Substitutions in a nanobody against a Bacteroidota phosphohistidine phosphatase

The starting design is a 118-residue nanobody set against a patch of helix and loop on a phosphohistidine phosphatase from Bacteroidota.

Target sequence: MKTIYFVRHAKSSWEDPSLRDFQRPLNKRGLRDAPFMGKLLHAKGLAPDRIITSPAVRARTTAKFYAAAFQYPEAQVQEEPLIYEAFPEDILRLIEKFDPAWKVVYLFGHNPTWTTLANSFAETFIANIPTCGTFRVDAEVDDWAAFTAQTGRLSEFHYPKQYFS

Starting nanobody: EVQLVESGGGLVQPGGSLRLSCAASDYTVSTNWMGWYRQAPGKGREFVAAISFRGFTNYADSVKGRFTISRDNSKNTVYLQMNSLRAEDTAVYYCAAFDYRVGEFAYWGQGTQVTVSS

Numbering is sequential along each chain, with no antibody scheme. All structures and binding changes here are computed predictions, not experimental observations.

The binder's W33, in CDR1, hydrogen-bonds to the backbone of target N119 and lies against N119, E123, T124 and F125. In CDR2, F53, R54, F56 and N58 meet the target around S120, E123, T124, A149 and G152. From CDR3, F98, Y100 and F105 cover target P88, T116 and F125, while R101 rests on target F87 and forms a salt bridge with E89.

1. Versus the starting design, Y100F is predicted to bind far worse. This CDR3 tyrosine sits against target P88 and T116, and its backbone hydrogen-bonds to T116. With phenylalanine, the model cannot place the binder reliably. Only the hydroxyl is gone, so it presumably matters, although the contacts do not show how.

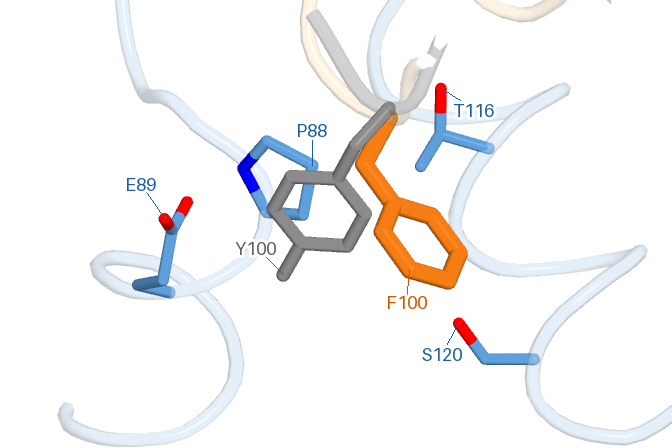
Y100F near target P88, E89, T116 and S120, with the old side chain gray, the new one orange and target residues blue. The close-ups each come from a single predicted structure, whose polar contacts are dashed; a bond that most other predictions lack is treated as absent in the text.

2. It seems that F56K, placed in the starting design, is strongly unfavorable to predicted binding. The CDR2 phenylalanine lies against target E123. A lysine might in principle pair with that glutamate, but the variant has no dependable pose, suggesting that the ring's flat surface is worth more here than a complementary charge.

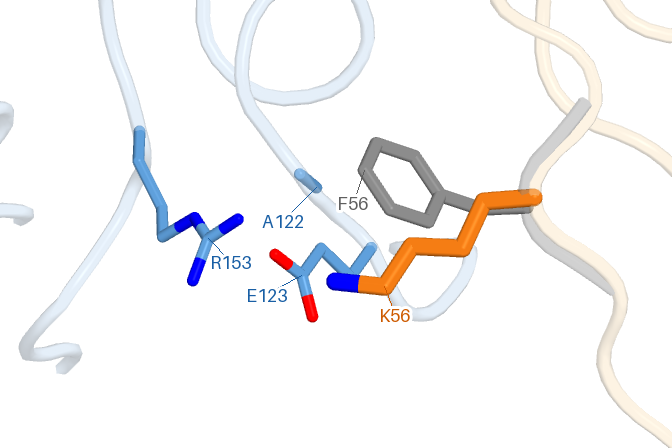
F56K laid onto the earlier design's pose, with target A122, E123 and R153.

3. In this model, R54K appears to leave the binder better at binding the target. The CDR2 arginine hydrogen-bonds to the backbone of target A149 and G152, and lysine does the same. Its compact amino group may suit those loop carbonyls better, but the unchanged contacts do not explain the gain. R54K becomes the running best.

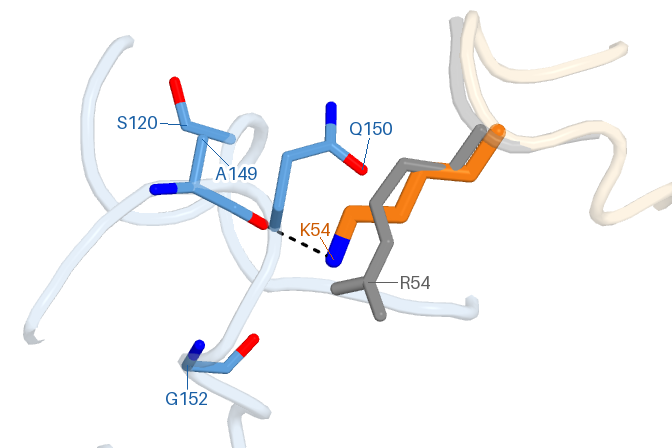
R54K with target S120, A149, Q150 and G152.

4. Under D99Y, predicted affinity for the target goes down. The aspartate, in CDR3, only grazes target T116, and the tyrosine finds no consistent partner. With so little contact at stake, the cost may lie in the shape of the loop, since this residue sits between the binder's F98 and Y100.

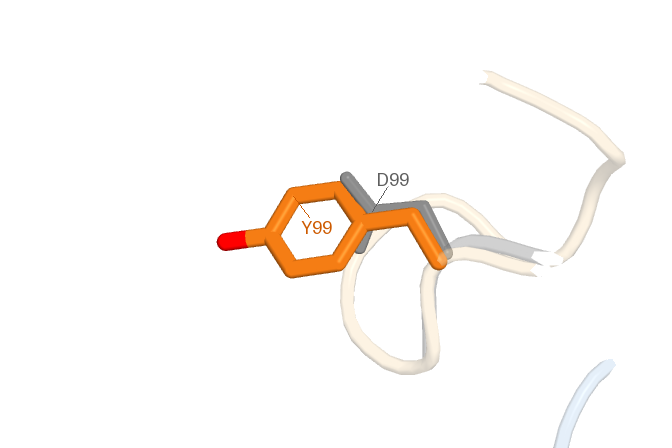
D99Y, with no target residue close enough to be drawn.

5. For modelled binding, F105Y is highly detrimental. Either ring at this CDR3 position stacks against target F125. Elsewhere, the binder's K54 gains a hydrogen bond to the backbone of target S120, while its F98 loses a contact with target N119 present in the running best. The hydroxyl may be unwelcome in this aromatic cluster and nudge the binder out of position.

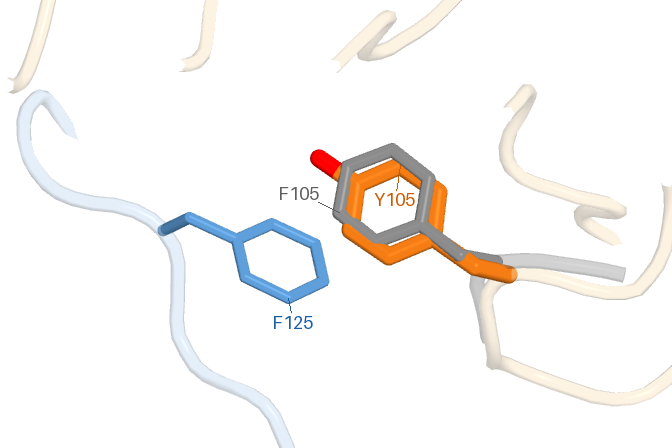
F105Y with target F125.

6. The F56K variant, now built on R54K, is expected to lose much of its affinity. Once more, removing the ring that rests on target E123 leaves no trustworthy arrangement of the complex. The nearby lysine at binder position 54 does not make this substitution tolerable.

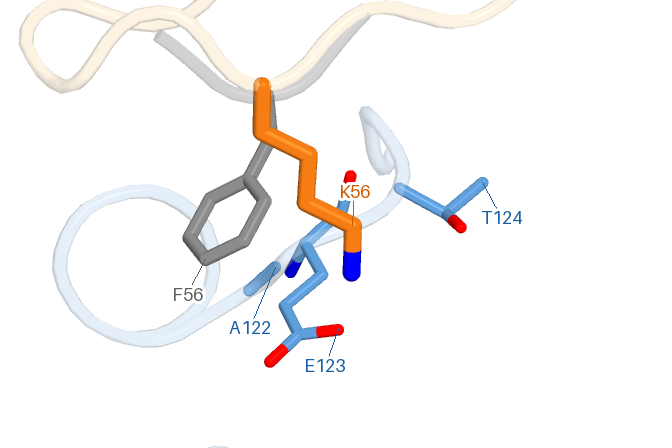
F56K laid onto the earlier design's pose, with target A122, E123 and T124.

7. Compared with the running best, F56L is predicted to bind much more weakly. Leucine keeps the position hydrophobic, yet the model again fails to settle on a pose. The contact with target E123 therefore seems to need more than a greasy side chain, probably the breadth of an aromatic ring.

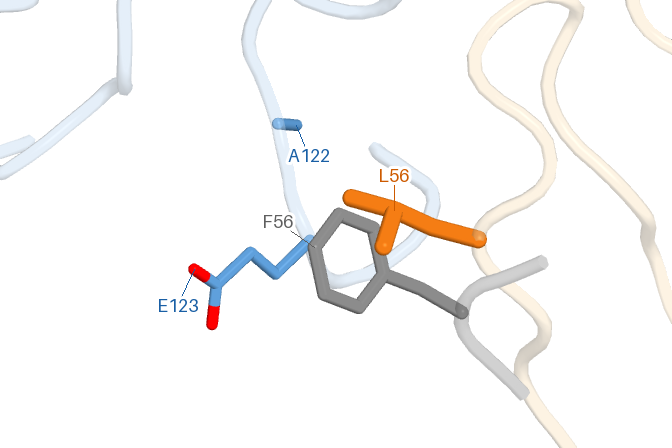
F56L with target A122 and E123.

8. Placed in the running best, Y100L seems very unfavorable to computed binding. Leucine keeps the backbone hydrogen bond and the packing with target T116 but no longer reaches P88, and the binder's R101 loses its salt bridge to target E89. Tyrosine may thus both span the two helices and hold its neighbor in place. Since phenylalanine also fares badly, the ring alone is apparently insufficient.

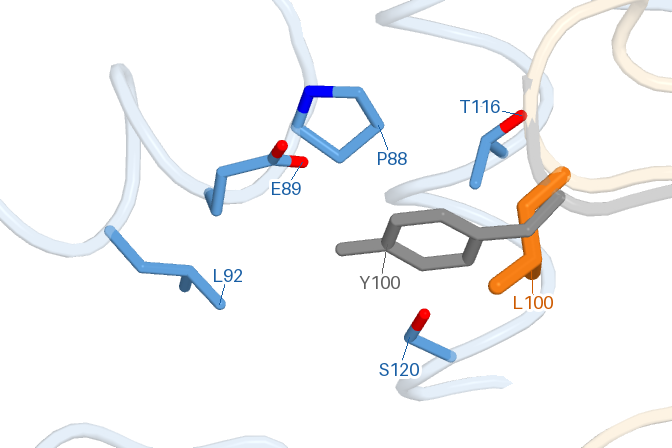
Y100L with target P88, E89, L92, T116 and S120.

9. In the model, V102A leaves the binder better at binding the target. Valine and alanine alike only brush target P112, so the contacts offer no explanation. Removing a side chain that branches close to the backbone might let CDR3 bend more comfortably. The running best now carries R54K/V102A.

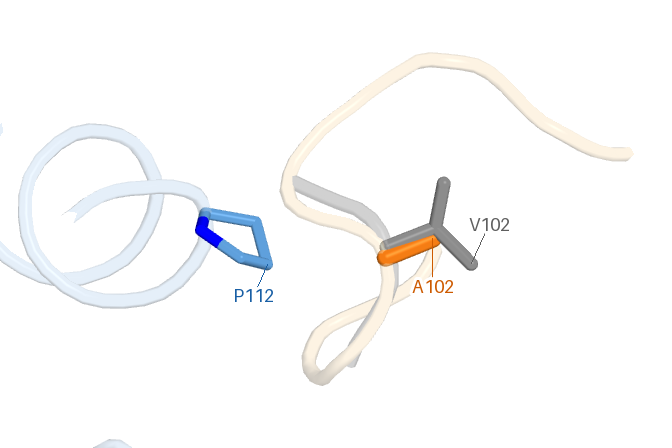
V102A with target P112.

10. With F98L, predicted affinity drops sharply. This CDR3 phenylalanine bridges target T116 and F125, whereas leucine reaches only F125. The binder's K54 picks up a contact with target Q150, which does not compensate. The smaller side chain probably leaves a gap against the helix.

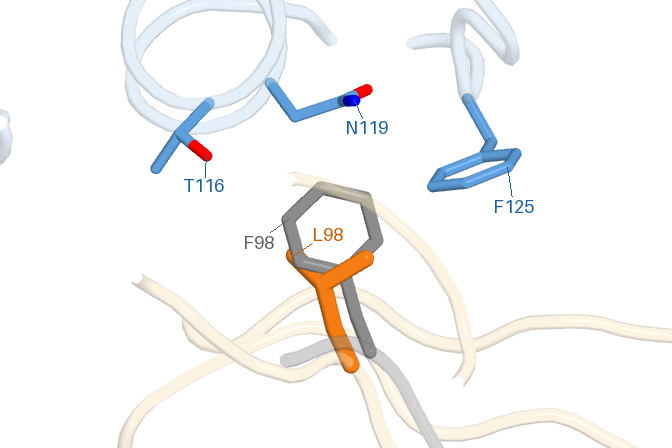
F98L with target T116, N119 and F125.

11. For predicted binding, F98M is severely detrimental. Methionine is longer and more flexible than leucine, and it touches target N119 as well as F125, but it too gives up T116. Both results suggest that a rigid ring is needed to cover T116 and F125 together.

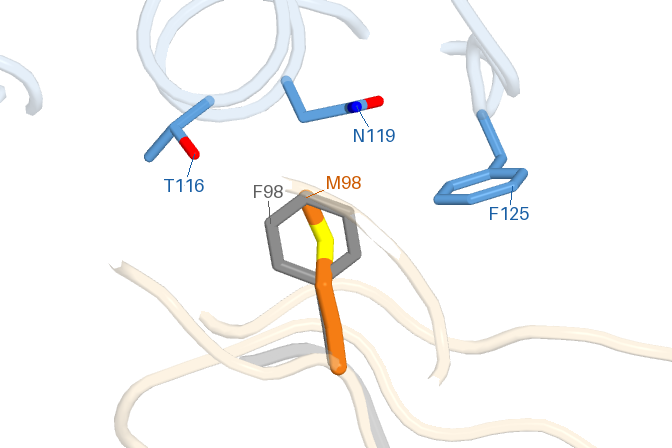
F98M with target T116, N119 and F125.

12. The A50F variant is expected to lose a great deal of affinity. Alanine, at the start of CDR2, is only just in contact with target F125, while phenylalanine presses against both F125 and T116. The binder's F98 already serves those residues, so the added ring probably crowds an occupied space.

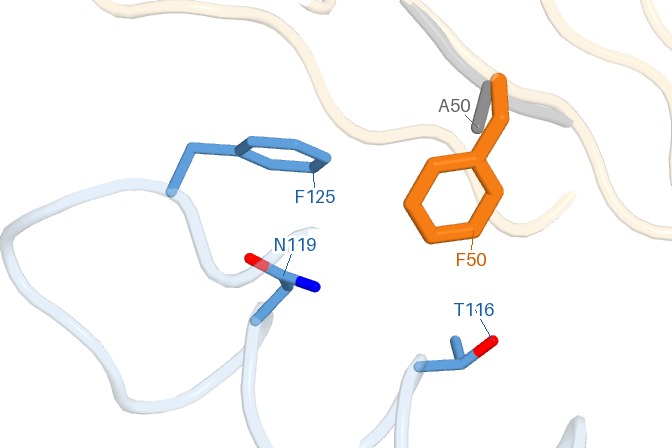
A50F with target T116, N119 and F125, the old binder laid onto the new pose.

13. Against the running best, K54V is predicted to bind far worse. At this stage the lysine hydrogen-bonds to the backbone of target A149. Valine is short and its side chain cannot donate such a bond, and no convincing pose emerges. As both arginine and lysine are accepted, the position seems to call for a long, positively charged donor.

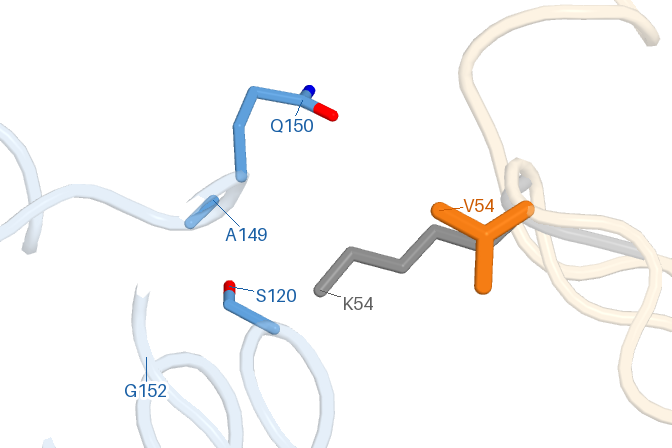
K54V laid onto the earlier design's pose, with target S120, A149, Q150 and G152.

14. It appears that D99W, introduced into the running best, is strongly unfavorable to modelled binding. Tryptophan skims target T116 just as aspartate does, so the contacts do not account for the loss. Together with D99Y, it hints that CDR3 either relies on the aspartate or has no room for a large ring.

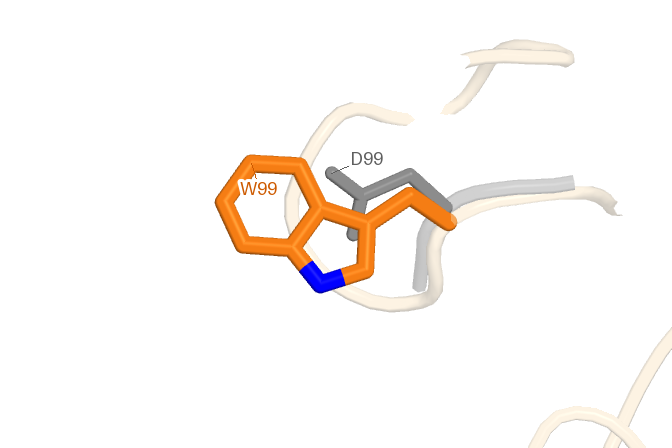
D99W, with no target residue near enough to be drawn.

15. In this model, G103I leaves the binder much worse at binding the target. The CDR3 glycine lies in light contact with target P112, T115, T116 and A127, and with isoleucine the binder's placement becomes uncertain. There is probably no space for a side chain, and the loop may also need glycine's backbone freedom.

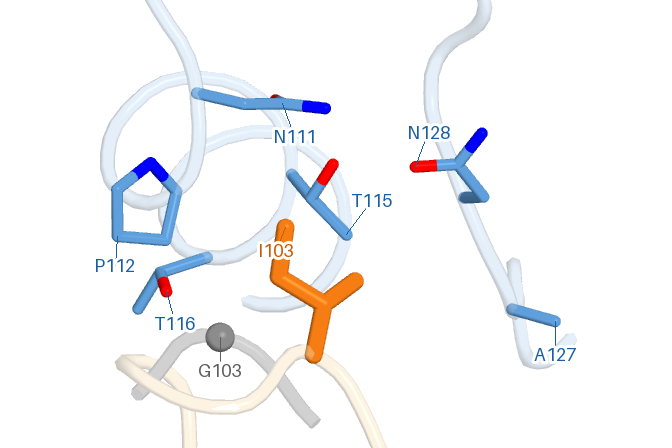
G103I with target P112, T115, T116 and A127.

16. Under F56G, computed affinity falls steeply. Glycine removes the whole side chain that lies against target E123, and again no reliable pose is found. Charged, aliphatic and absent side chains all give this result, which points to the phenylalanine ring as an anchor for CDR2.

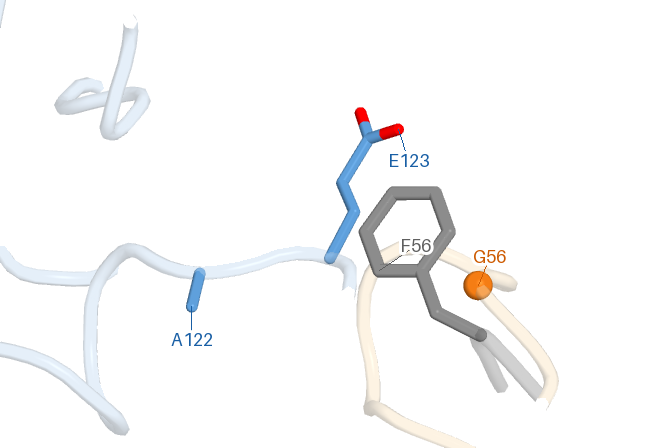
F56G with target A122 and E123.

17. For predicted binding, A102M is essentially neutral. Methionine makes the same glancing contact with target P112 as alanine, which stays in the running best. Since a long side chain is tolerated, valine's drawback is more plausibly its branching than its size.

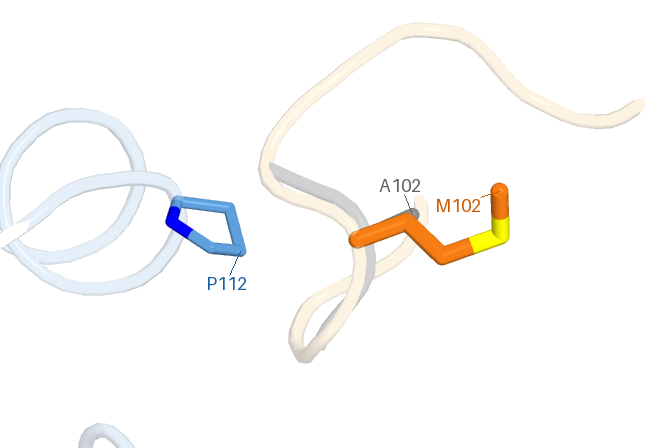
A102M with target P112.

18. The F53I variant is expected to lose affinity. This CDR2 phenylalanine spans target S120 and A149, while isoleucine holds only S120. The ring's extra reach from the helix to the neighboring loop is the likely difference.

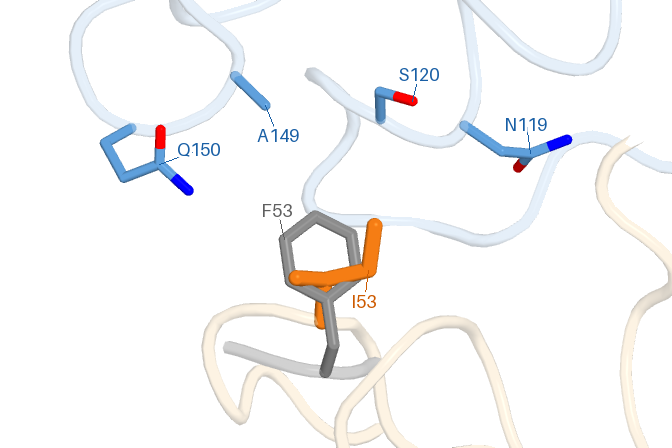
F53I with target N119, S120, A149 and Q150.

The best design overall is R54K/V102A, predicted to bind far better than the start, with a confidently modelled interface.

Final nanobody: EVQLVESGGGLVQPGGSLRLSCAASDYTVSTNWMGWYRQAPGKGREFVAAISFKGFTNYADSVKGRFTISRDNSKNTVYLQMNSLRAEDTAVYYCAAFDYRAGEFAYWGQGTQVTVSS

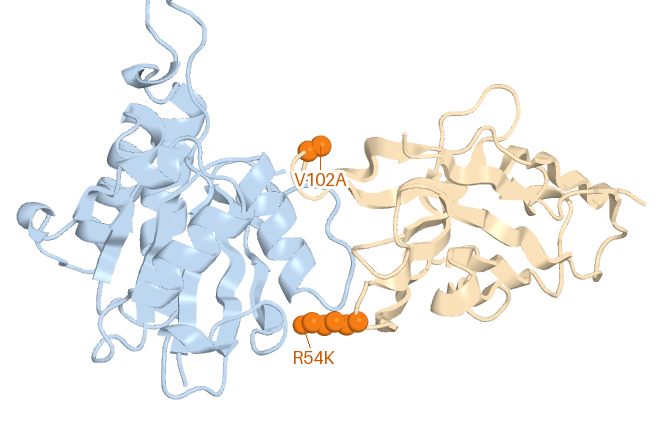
The whole final complex, with the target pale blue, the binder pale orange and the side chains that differ from the start as orange spheres.

For this target, the predictions favor a binder that lays aromatic rings across the helices and their adjoining loops. That means phenylalanine at 98 and 105 around target F125, at 56 against target E123 and at 53 between target S120 and A149, with tyrosine at 100 over target P88 and T116. Binder position 54 does best with lysine, reaching the backbone of target A149. The binder's W33 and N58 hydrogen-bond to the target backbone and its R101 pairs with target E89, though these positions are not tested by substitution.

The predictions also favor keeping the binder's A50 and G103 small, retaining D99, and using alanine or methionine rather than valine at 102. They weigh against swapping the interface rings for aliphatic or charged side chains, removing the hydroxyl at 100 or adding one at 105, and putting large rings at 50 or 99.